# Fitting a helical minibinder to catechol 2,3-dioxygenase

A protein surface made largely of loops poses an awkward chemical problem: a binder must cover its exposed nonpolar rings while accommodating the charges and backbone groups between them. The site considered here, on an alphaproteobacterial catechol 2,3-dioxygenase, mixed tryptophan, tyrosine and proline with arginine. The starting design was a 67-residue minibinder.

Target sequence: MSDEVFGAPPKTGWARLVCELVVGDVETSLHFWTALLGFAVAYRRPEEGFVYLERPEGAQIMLCRRNGRWETAALERPHGRGVMFQLYVDSLAPVAEALAAAGWPLYAGPREVWRRHGDREGGAREIFVLDPDGYLVMVAESLGERPLTDGSG

Starting binder: SLLALIIRTYKDALVGHRADKKYLEEWLAKHGGEGTQRAADNKDQLVEVRRLIVSAEAQLAAKEAQQ

Folding the sequences together gives this model.
């Protein structure tokens, strides 16, 4: 009776690594991650202050109400020090537009970067944003790959 | 309120940017004269971090004035 679950497993299947974010106010965080960052609720346990979130591209995260567990040291703002969540989305524009419409500040960006991997470069358009507890998220759209110049010219 | 959340977000951002600035300044004091690509990159990053701090401070002051 007390362990009722609302919702269903993630549509893309269970991810192999899923971060659980300790948050101060679940509903505030839920609004940010859904309305602004475009996640949807897969399932939740409201009595525990727990929400499982997913995006169509397969990214998955959990939110849980701060209750004193899993705080390996004093939990001070901004949360998540030393971690950056790198979220690749199919289209950045809806996220950027939602943040702007809400007046939610960017941490950094927008920027376009190209990074070498092997014999080519991968490009991304990136924005950086803090969630309500200070968790740092890079939200990026891939711009594809391009070959490095081989000098044959 | 939304205004209060935005104010906290700017404050959180300044914590991060000020830590980056301190790191870059200390690194450049030790290594900035070495003529390396890393030294050039870190000089550029320090310029950007200083810009981000000035911008966030201005926004924070404007938002606090709305309270």
């Amino acid at each position: 009776m007390s362990d009722e679950v609302f919702g269903a497993p993630p549509k893309t299947g269970w991810a192999r690594l899923v971060c659980e974010l300790v948050v101060g106010d679940v509903e505030t965080s839920l609004h940010f991650w859904t309305a602004l960052l475009g996640f949807a609720v897969a399932y939740r346990r409201p009595e525990e202050g727990f929400v499982y979130l997913e995006r169509p591209e397969g990214a998955q995260i959990m939110l849980c109400r701060r209750n004193g567990r899993w705080e390996t040291a004093a939990l001070e703002r901004p949360h998540g020090r030393g971690v950056m969540f790198q979220l690749y989305v199919d289209s950045l524009a809806p996220v950027a537009e939602a943040l702007a419409a809400a007046g939610w500040p960017l941490y950094a960006g927008p920027r376009e970067v190209w990074r070498r991997h092997g014999d080519r470069e991968g490009g991304a358009r990136e924005i950086f944003v803090l969630d309500p507890d200070g968790y740092l998220v890079m939200v990026a759209e891939s711009l594809g790959e391009r070959p490095l110049t081989d000098g044959s010219g | 309120s939304l205004l209060a959340l935005i104010i906290r977000t700017y404050k959180d951002a300044l914590v991060g940017h000020r830590a980056d600035k301190k790191y870059l300044e200390e690194w450049l004091a030790k290594h900035g004269g070495e003529g390396t690509q890393r030294a050039a990159d870190n000089k550029d990053q320090l310029v950007e971090v200083r810009r981000l701090i000035v911008s966030a401070e201005a926004q924070l002051a404007a938002k606090e004035a709305q309270q």

All structures and binding effects described here were computed, not measured.

The binder's first helix supplied most of the starting interface. Its Leu2, Leu5, Ile6, Thr9 and Tyr10 covered the target's Trp104 and Pro105. Further along, binder Arg8, Asp12 and Val15 met the target's Arg77 and Pro78, while binder Ala13 and His17 lay against the target's Tyr107. Each round made changes to the current lead, the best design up to that point.

## Round 1: Tyr10Asn and Ala13Phe

Put simply, Tyr10Asn with Ala13Phe was predicted to make the binder stick much less tightly. Tyr10 had rested on the target's Pro105, and Ala13 on its Tyr107. The variant could not be placed reliably, so its contacts were unknown. Losing one aromatic ring or forcing in another could have been responsible.

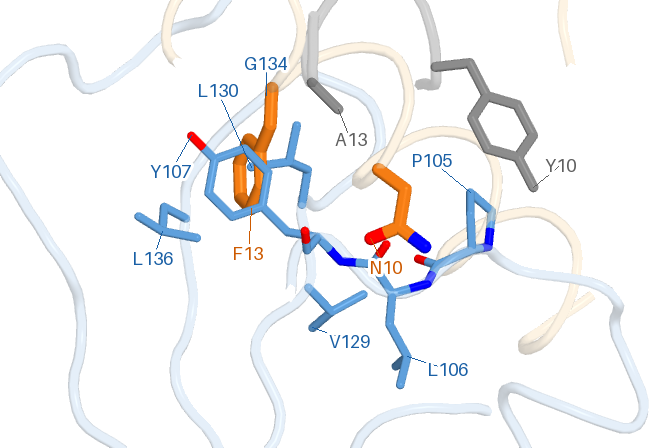
Tyr10Asn and Ala13Phe overlaid on the lead's pose near target Pro105, Tyr107 and Leu130, with old side chains gray, new ones orange and target residues blue. Only one of the repeated predictions is pictured each time, with dashes for its possible hydrogen bonds; the discussion ignores those that don't recur across predictions.

## Round 2: Arg8Tyr and Ala13Met

Bearing Arg8Tyr and Ala13Met, the binder was expected to bind far less strongly. Arg8 had lain against the target's Arg77 despite their like charges. Tyrosine removed that repulsion and methionine offered more nonpolar surface toward the target's Tyr107, yet no dependable complex emerged. This pairing alone could not show which change was costly.

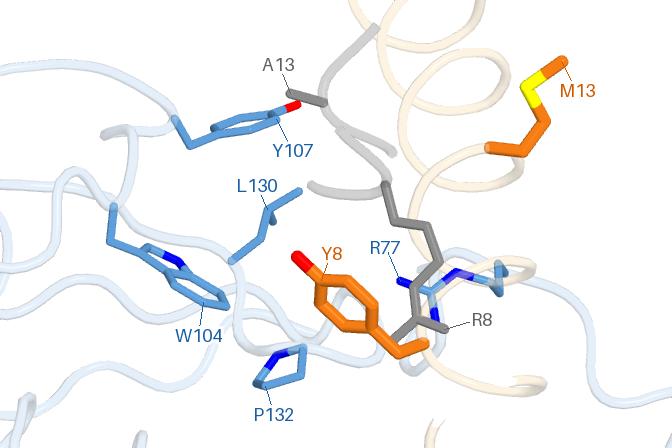
Arg8Tyr and Ala13Met overlaid on the lead's pose near target Arg77, Tyr107 and Pro132.

## Round 3: Ile6Val and Asp12Glu

The takeaway for Ile6Val with Asp12Glu was that predicted binding deteriorated sharply. The shorter Val6 still touched the target's Pro105 but no longer its Trp104. The longer Glu12 kept the salt bridge to the target's Arg77 but lost its fit against that residue and Pro78. Binder Leu5, Thr9 and Val15 also lost contacts, although Thr9 newly reached the target's Leu130. Even conservative changes apparently unsettled the helix's seating.

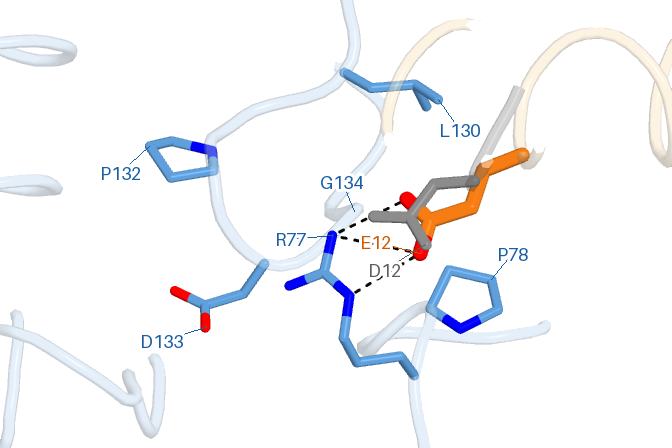
Asp12Glu beside target Arg77, Pro78 and Pro132.

## Round 4: Val15Pro and Gly16Glu

Binding-wise, the Val15Pro and Gly16Glu variant was predicted to be severely impaired. Val15 had contacted the target's Pro78, and Gly16 had grazed its Tyr107. The new placement was uncertain. Proline lacks the amide hydrogen that a helix uses for backbone bonding, and glutamate adds bulk and charge, so either might have interfered.

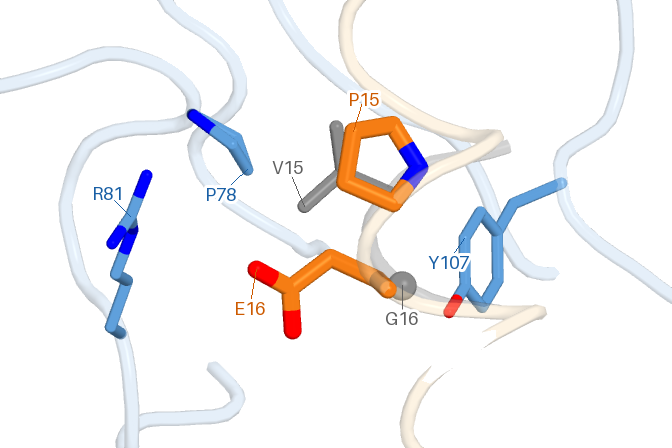
Val15Pro and Gly16Glu overlaid on the lead's pose near target Pro78, Arg81 and Tyr107.

## Round 5: Ile6Phe and Tyr10Val

With Ile6Phe and Tyr10Val, computed binding came out far weaker than for the current lead. Both original residues had covered the target's Pro105, and Ile6 also its Trp104. Their replacements gave no trustworthy binding arrangement, suggesting that nonpolar character was not enough without a matching shape.

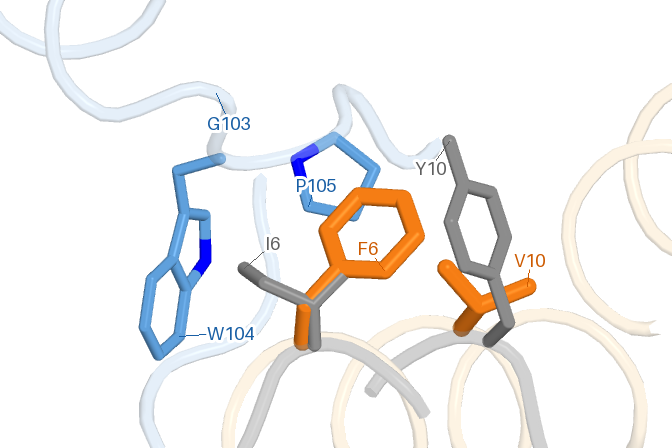
Ile6Phe and Tyr10Val overlaid on the lead's pose near target Gly103, Trp104 and Pro105.

## Round 6: Ala13Met and Ala19Ser

Applied together, Ala13Met and Ala19Ser were predicted to be highly beneficial for binding. Alanine at 13 had reached only the target's Tyr107, whereas methionine also reached its Pro105 and Leu130. Binder Arg8 gained a hydrogen bond to the backbone of the target's Pro132. Position 19 made no lasting target contact before or after.

Methionine's flexible, nonpolar chain probably filled space that alanine had left empty, though its effect was not isolated. This also cast suspicion on Arg8Tyr in round 2. The variant became the current lead.

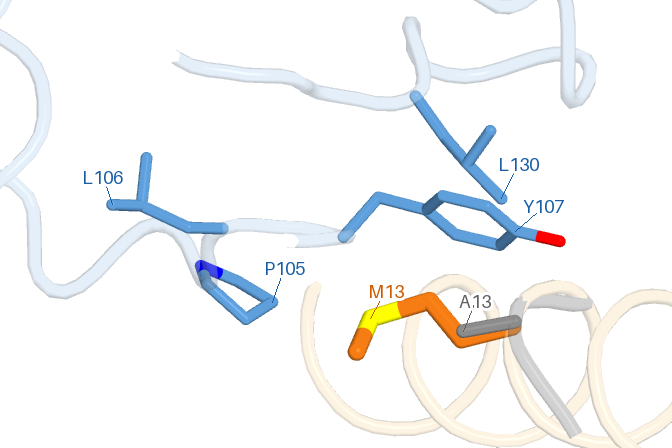
Ala13Met beside target Pro105, Leu106, Tyr107 and Leu130.

## Round 7: Asn42Tyr and Arg51Glu

In short, Asn42Tyr with Arg51Glu made the modelled binder stick more tightly. Both positions lay in the second helix, and neither consistently touched the target before or after, so the contacts did not explain the gain. Both changes were carried into the new lead.

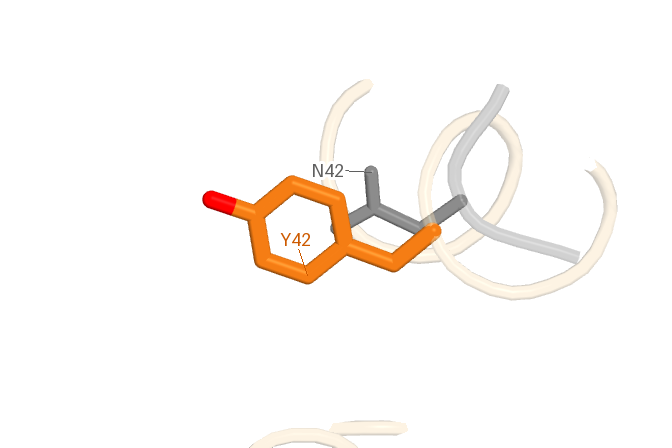
Asn42Tyr, with no target residue close enough to be drawn.

## Round 8: Leu5Ile and Glu48Ile

Carrying Leu5Ile and Glu48Ile, the binder had about the same predicted binding strength. Ile5 kept leucine's contact with the target's Trp104 but not with its Thr28, and binder Thr9 slipped off that tryptophan. In the second helix, Ile48 gave up the salt bridge that Glu48 had made with the target's Arg111. These contacts seemed dispensable, but the lead was retained.

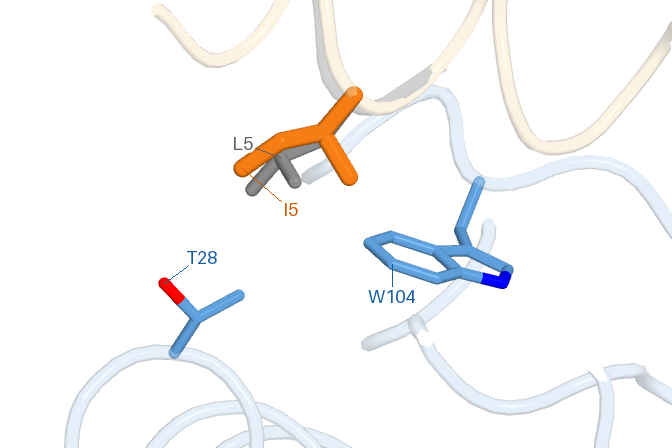
Leu5Ile beside target Thr28 and Trp104.

## Round 9: Thr9Val and His17Phe

For Thr9Val with His17Phe, the upshot was a steep fall in predicted binding. Thr9 had sat against the target's Trp104 and Pro105, while His17 had both leaned on its Tyr107 and hydrogen-bonded to that residue's backbone. No reliable complex was obtained. Both changes removed polar groups, and phenylalanine's inability to make histidine's hydrogen bond was one plausible cause.

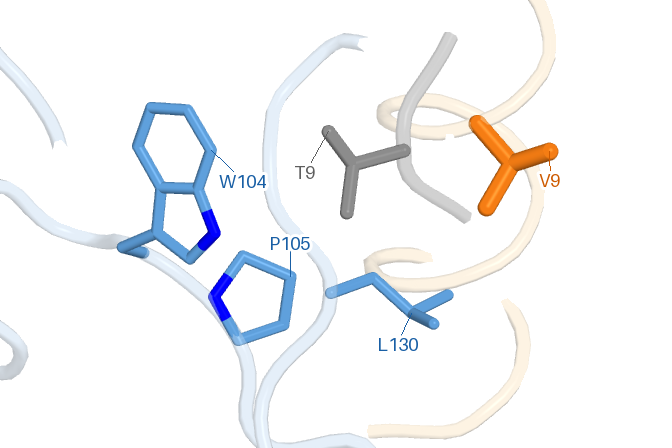
Thr9Val beside target Trp104, Pro105 and Leu130.

## Round 10: Thr9Ser and Leu52Phe

In terms of expected binding, the Thr9Ser and Leu52Phe variant was essentially unchanged. Serine kept threonine's hydroxyl and its contacts with the target's Trp104 and Pro105. Phe52, in the second helix, settled against the target's Ala108, which leucine had only brushed in the lead. Binder Met13, however, lost touch with the target's Leu130. Gain and loss may have cancelled, and neither change was kept.

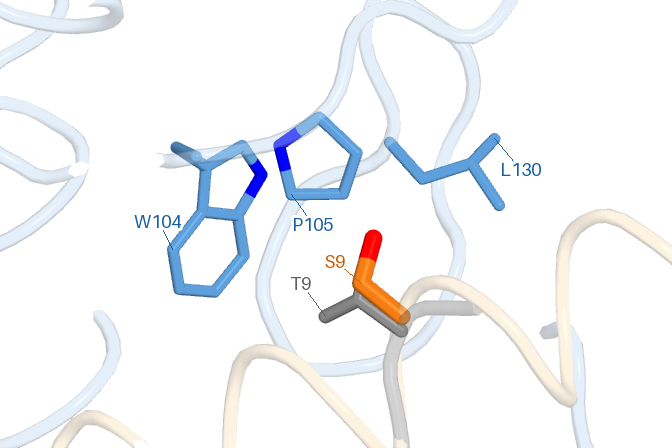
Thr9Ser beside target Trp104, Pro105 and Leu130.

## Round 11: Asp12Glu and His17Val

With Asp12Glu and His17Val, predicted binding fell far below that of the current lead, and the binder's position became uncertain. Glutamate lengthened the side chain that paired with the target's Arg77, as in round 3. Valine removed the group that hydrogen-bonded to the backbone of the target's Tyr107. Either could have loosened the helix.

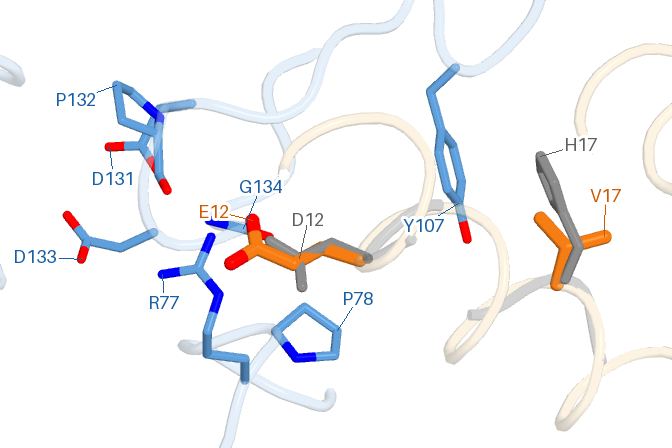
Asp12Glu and His17Val overlaid on the lead's pose near target Arg77, Pro78 and Tyr107.

## Round 12: Asp20Asn and Glu48Met

Introduced into the lead, Asp20Asn and Glu48Met were predicted to be roughly neutral for binding. Position 20 only skimmed the target's Tyr107, with or without a charge. Met48 lost the salt bridge to the target's Arg111, again suggesting that this pair contributed little, perhaps because water competes well for exposed charges. The lead stayed in place.

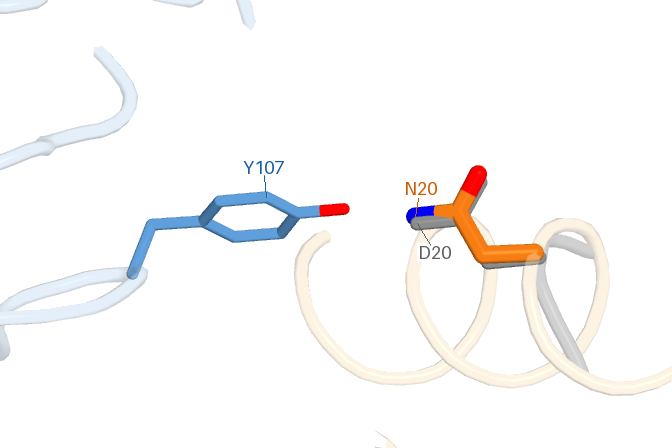
Asp20Asn beside target Tyr107.

## Round 13: Leu2Gln and His17Gln

Simply stated, Leu2Gln with His17Gln was expected to loosen the binder's grip greatly. Gln17 reproduced histidine's side-chain contact and backbone hydrogen bond with the target's Tyr107. Gln2, by contrast, left the target's Trp104 and merely grazed its Ala102. The lost nonpolar cover on the tryptophan was the likelier cause, though Gln17 was not tested alone.

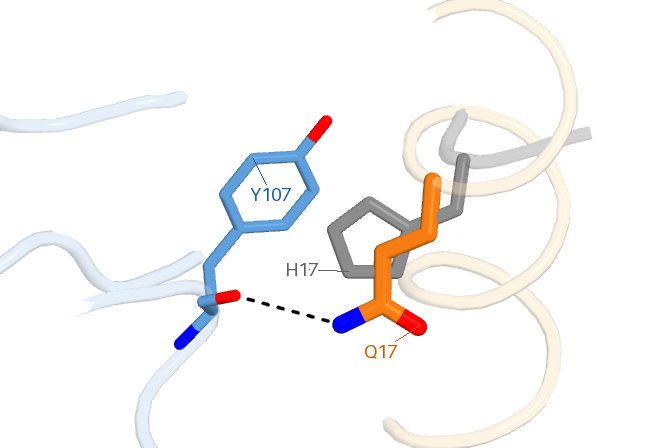
His17Gln beside target Tyr107.

## Round 14: Tyr10Phe and Glu48Pro

Bearing Tyr10Phe and Glu48Pro, the binder was computed to bind much less strongly. It adopted a different pose, in which Phe10 no longer met the target's Pro105 and Pro48 had no partner in place of the target's Arg111. Since losing that salt bridge had been tolerated before, proline's strain on the second helix or the missing tyrosine hydroxyl seemed a better explanation.

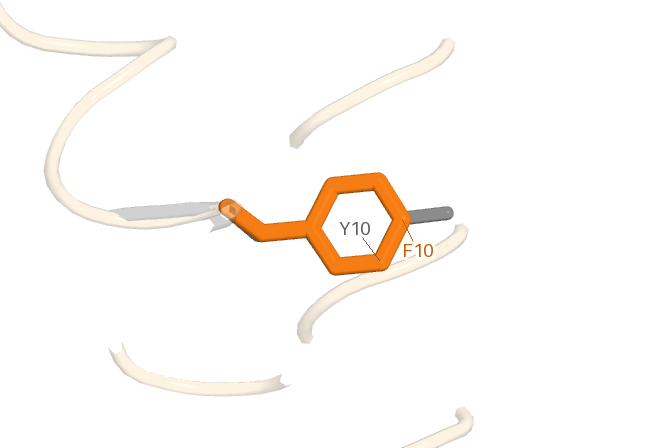
Tyr10Phe, with the old binder overlaid on the new pose and no target residue close enough to be drawn.

## Round 15: Leu5Phe and Glu48Ser

The takeaway for Leu5Phe with Glu48Ser was a large decline in predicted binding, with no dependable placement. Leu5 had fitted against the target's Thr28 and Trp104, where a rigid aromatic ring may have been too bulky. Serine removed the seemingly optional salt bridge to the target's Arg111, but it also favors helices less than glutamate does and could have contributed.

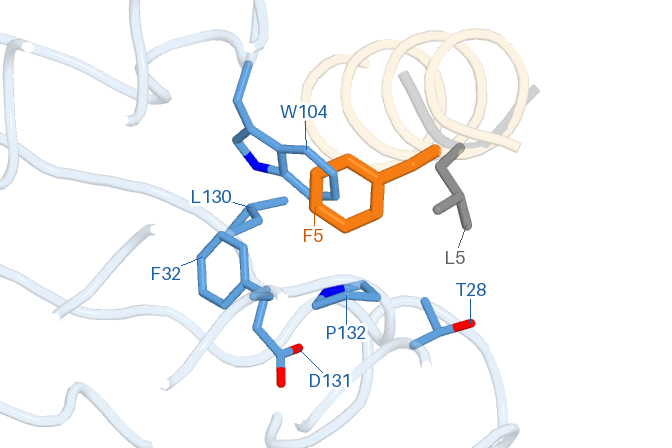
Leu5Phe overlaid on the lead's pose near target Thr28, Phe32 and Trp104.

## Round 16: Arg8Ile and Leu52Phe

As for binding, the Arg8Ile and Leu52Phe variant was predicted to be badly impaired, and its contacts could not be established. Phe52 had been tolerated near the target's Ala108 in round 10, which pointed toward Ile8. Isoleucine could not match arginine's reach along the target's Arg77 or its hydrogen bond to the backbone of the target's Pro132.

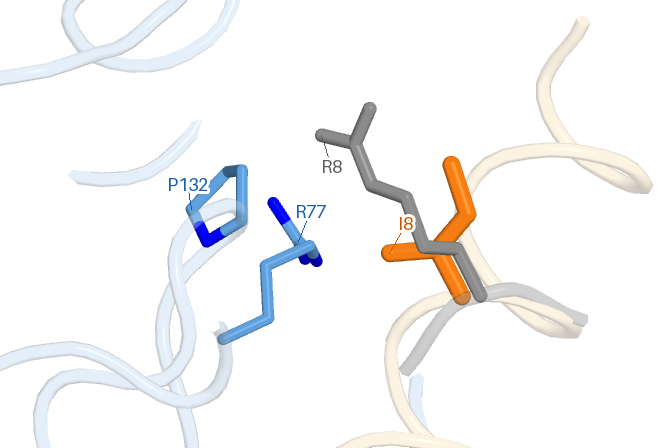
Arg8Ile overlaid on the lead's pose near target Arg77 and Pro132.

## Round 17: Arg8Tyr and His17Trp

With Arg8Tyr and His17Trp, expected binding came out much weaker than for the current lead. Large aromatics replaced the residues that had hydrogen-bonded to the target's backbone at Pro132 and Tyr107, and no convincing complex formed. Both newcomers can donate hydrogen bonds, but probably not with the same geometry.

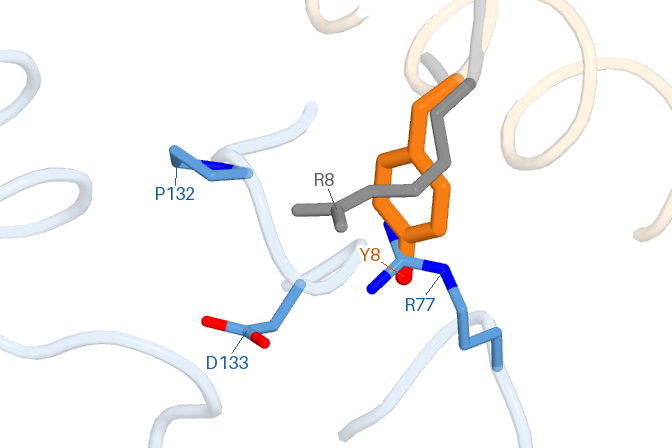
Arg8Tyr overlaid on the lead's pose near target Arg77, Pro132 and Asp133.

## Round 18: Tyr10Phe and His17Tyr

Applied to the lead, Tyr10Phe and His17Tyr were predicted to be strongly detrimental to binding. The variant's placement was unresolved. Phenylalanine removed a hydroxyl from the ring on the target's Pro105, while tyrosine at 17 may have been too long to bond to the backbone of the target's Tyr107. The two effects could not be separated.

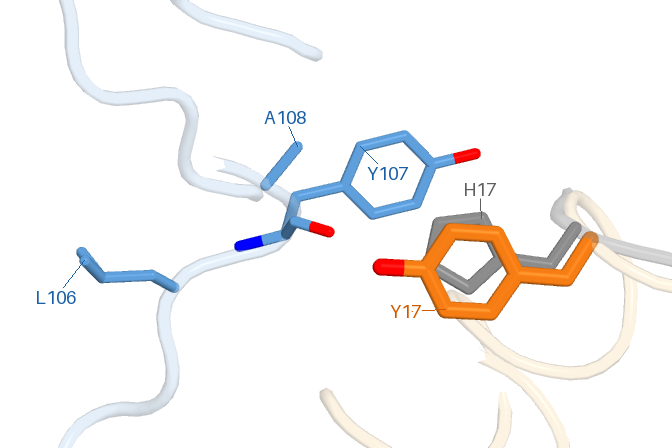
His17Tyr overlaid on the lead's pose near target Leu106, Tyr107 and Ala108.

## Round 19: Leu2Gln and Tyr10Lys

Put simply, Leu2Gln with Tyr10Lys made the modelled binder stick far less tightly. The pose changed, and neither new residue held on to the target. Leu2 and Tyr10 had covered the target's Trp104 and Pro105, respectively, and polar or charged chains were presumably poor partners for those rings.

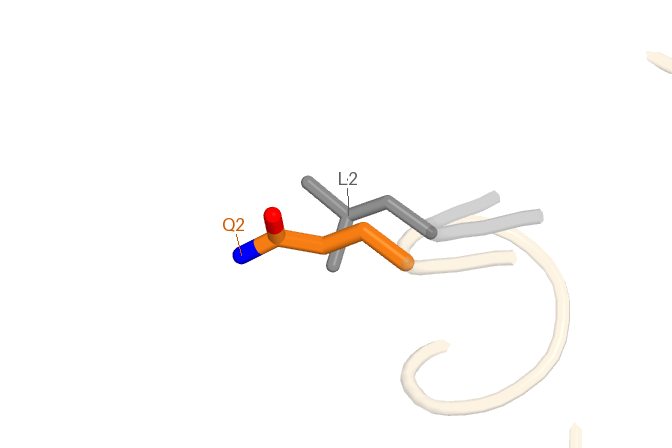
Leu2Gln, with the old binder overlaid on the new pose and no target residue close enough to be drawn.

## The final design and what this target wants

The best design came from round 7 and carried Ala13Met, Ala19Ser, Asn42Tyr and Arg51Glu. It was predicted to bind far better than the starting design, with a confidently modelled interface.

Final binder: SLLALIIRTYKDMLVGHRSDKKYLEEWLAKHGGEGTQRAADYKDQLVEVRELIVSAEAQLAAKEAQQ

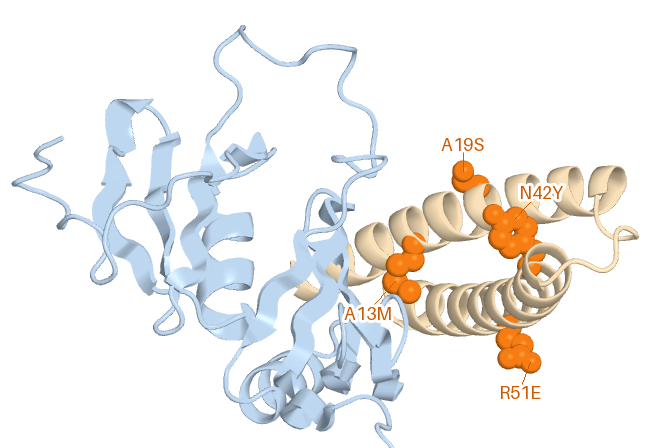
The final complex, with the target pale blue, the binder pale orange and side chains that differ from the start as orange spheres.

The predictions favored a first helix fitted closely to the target's nonpolar rings. On the binder, that meant leucine at 2 and leucine or isoleucine at 5 against the target's Trp104, with threonine or serine at 9. It also meant tyrosine at 10 over the target's Pro105, valine at 15 against its Pro78, and methionine at 13 spanning its Pro105, Tyr107 and Leu130.

The favored polar residues on the binder were Arg8, hydrogen-bonded to the backbone of the target's Pro132, the short Asp12, paired with the target's Arg77, and His17, hydrogen-bonded to the backbone of the target's Tyr107. Glutamine at 17 could make that bond too, but only appeared in a variant with much weaker predicted binding. Binder positions 20, 48 and 52 were more forgiving.

Because changes came in pairs, these preferences remained inferences. The predictions argued against glutamine at binder position 2, an aromatic ring at 5, replacing Ile6, Arg8 or Tyr10, lengthening Asp12, bulky or nonpolar substitutes for His17, and proline within either helix.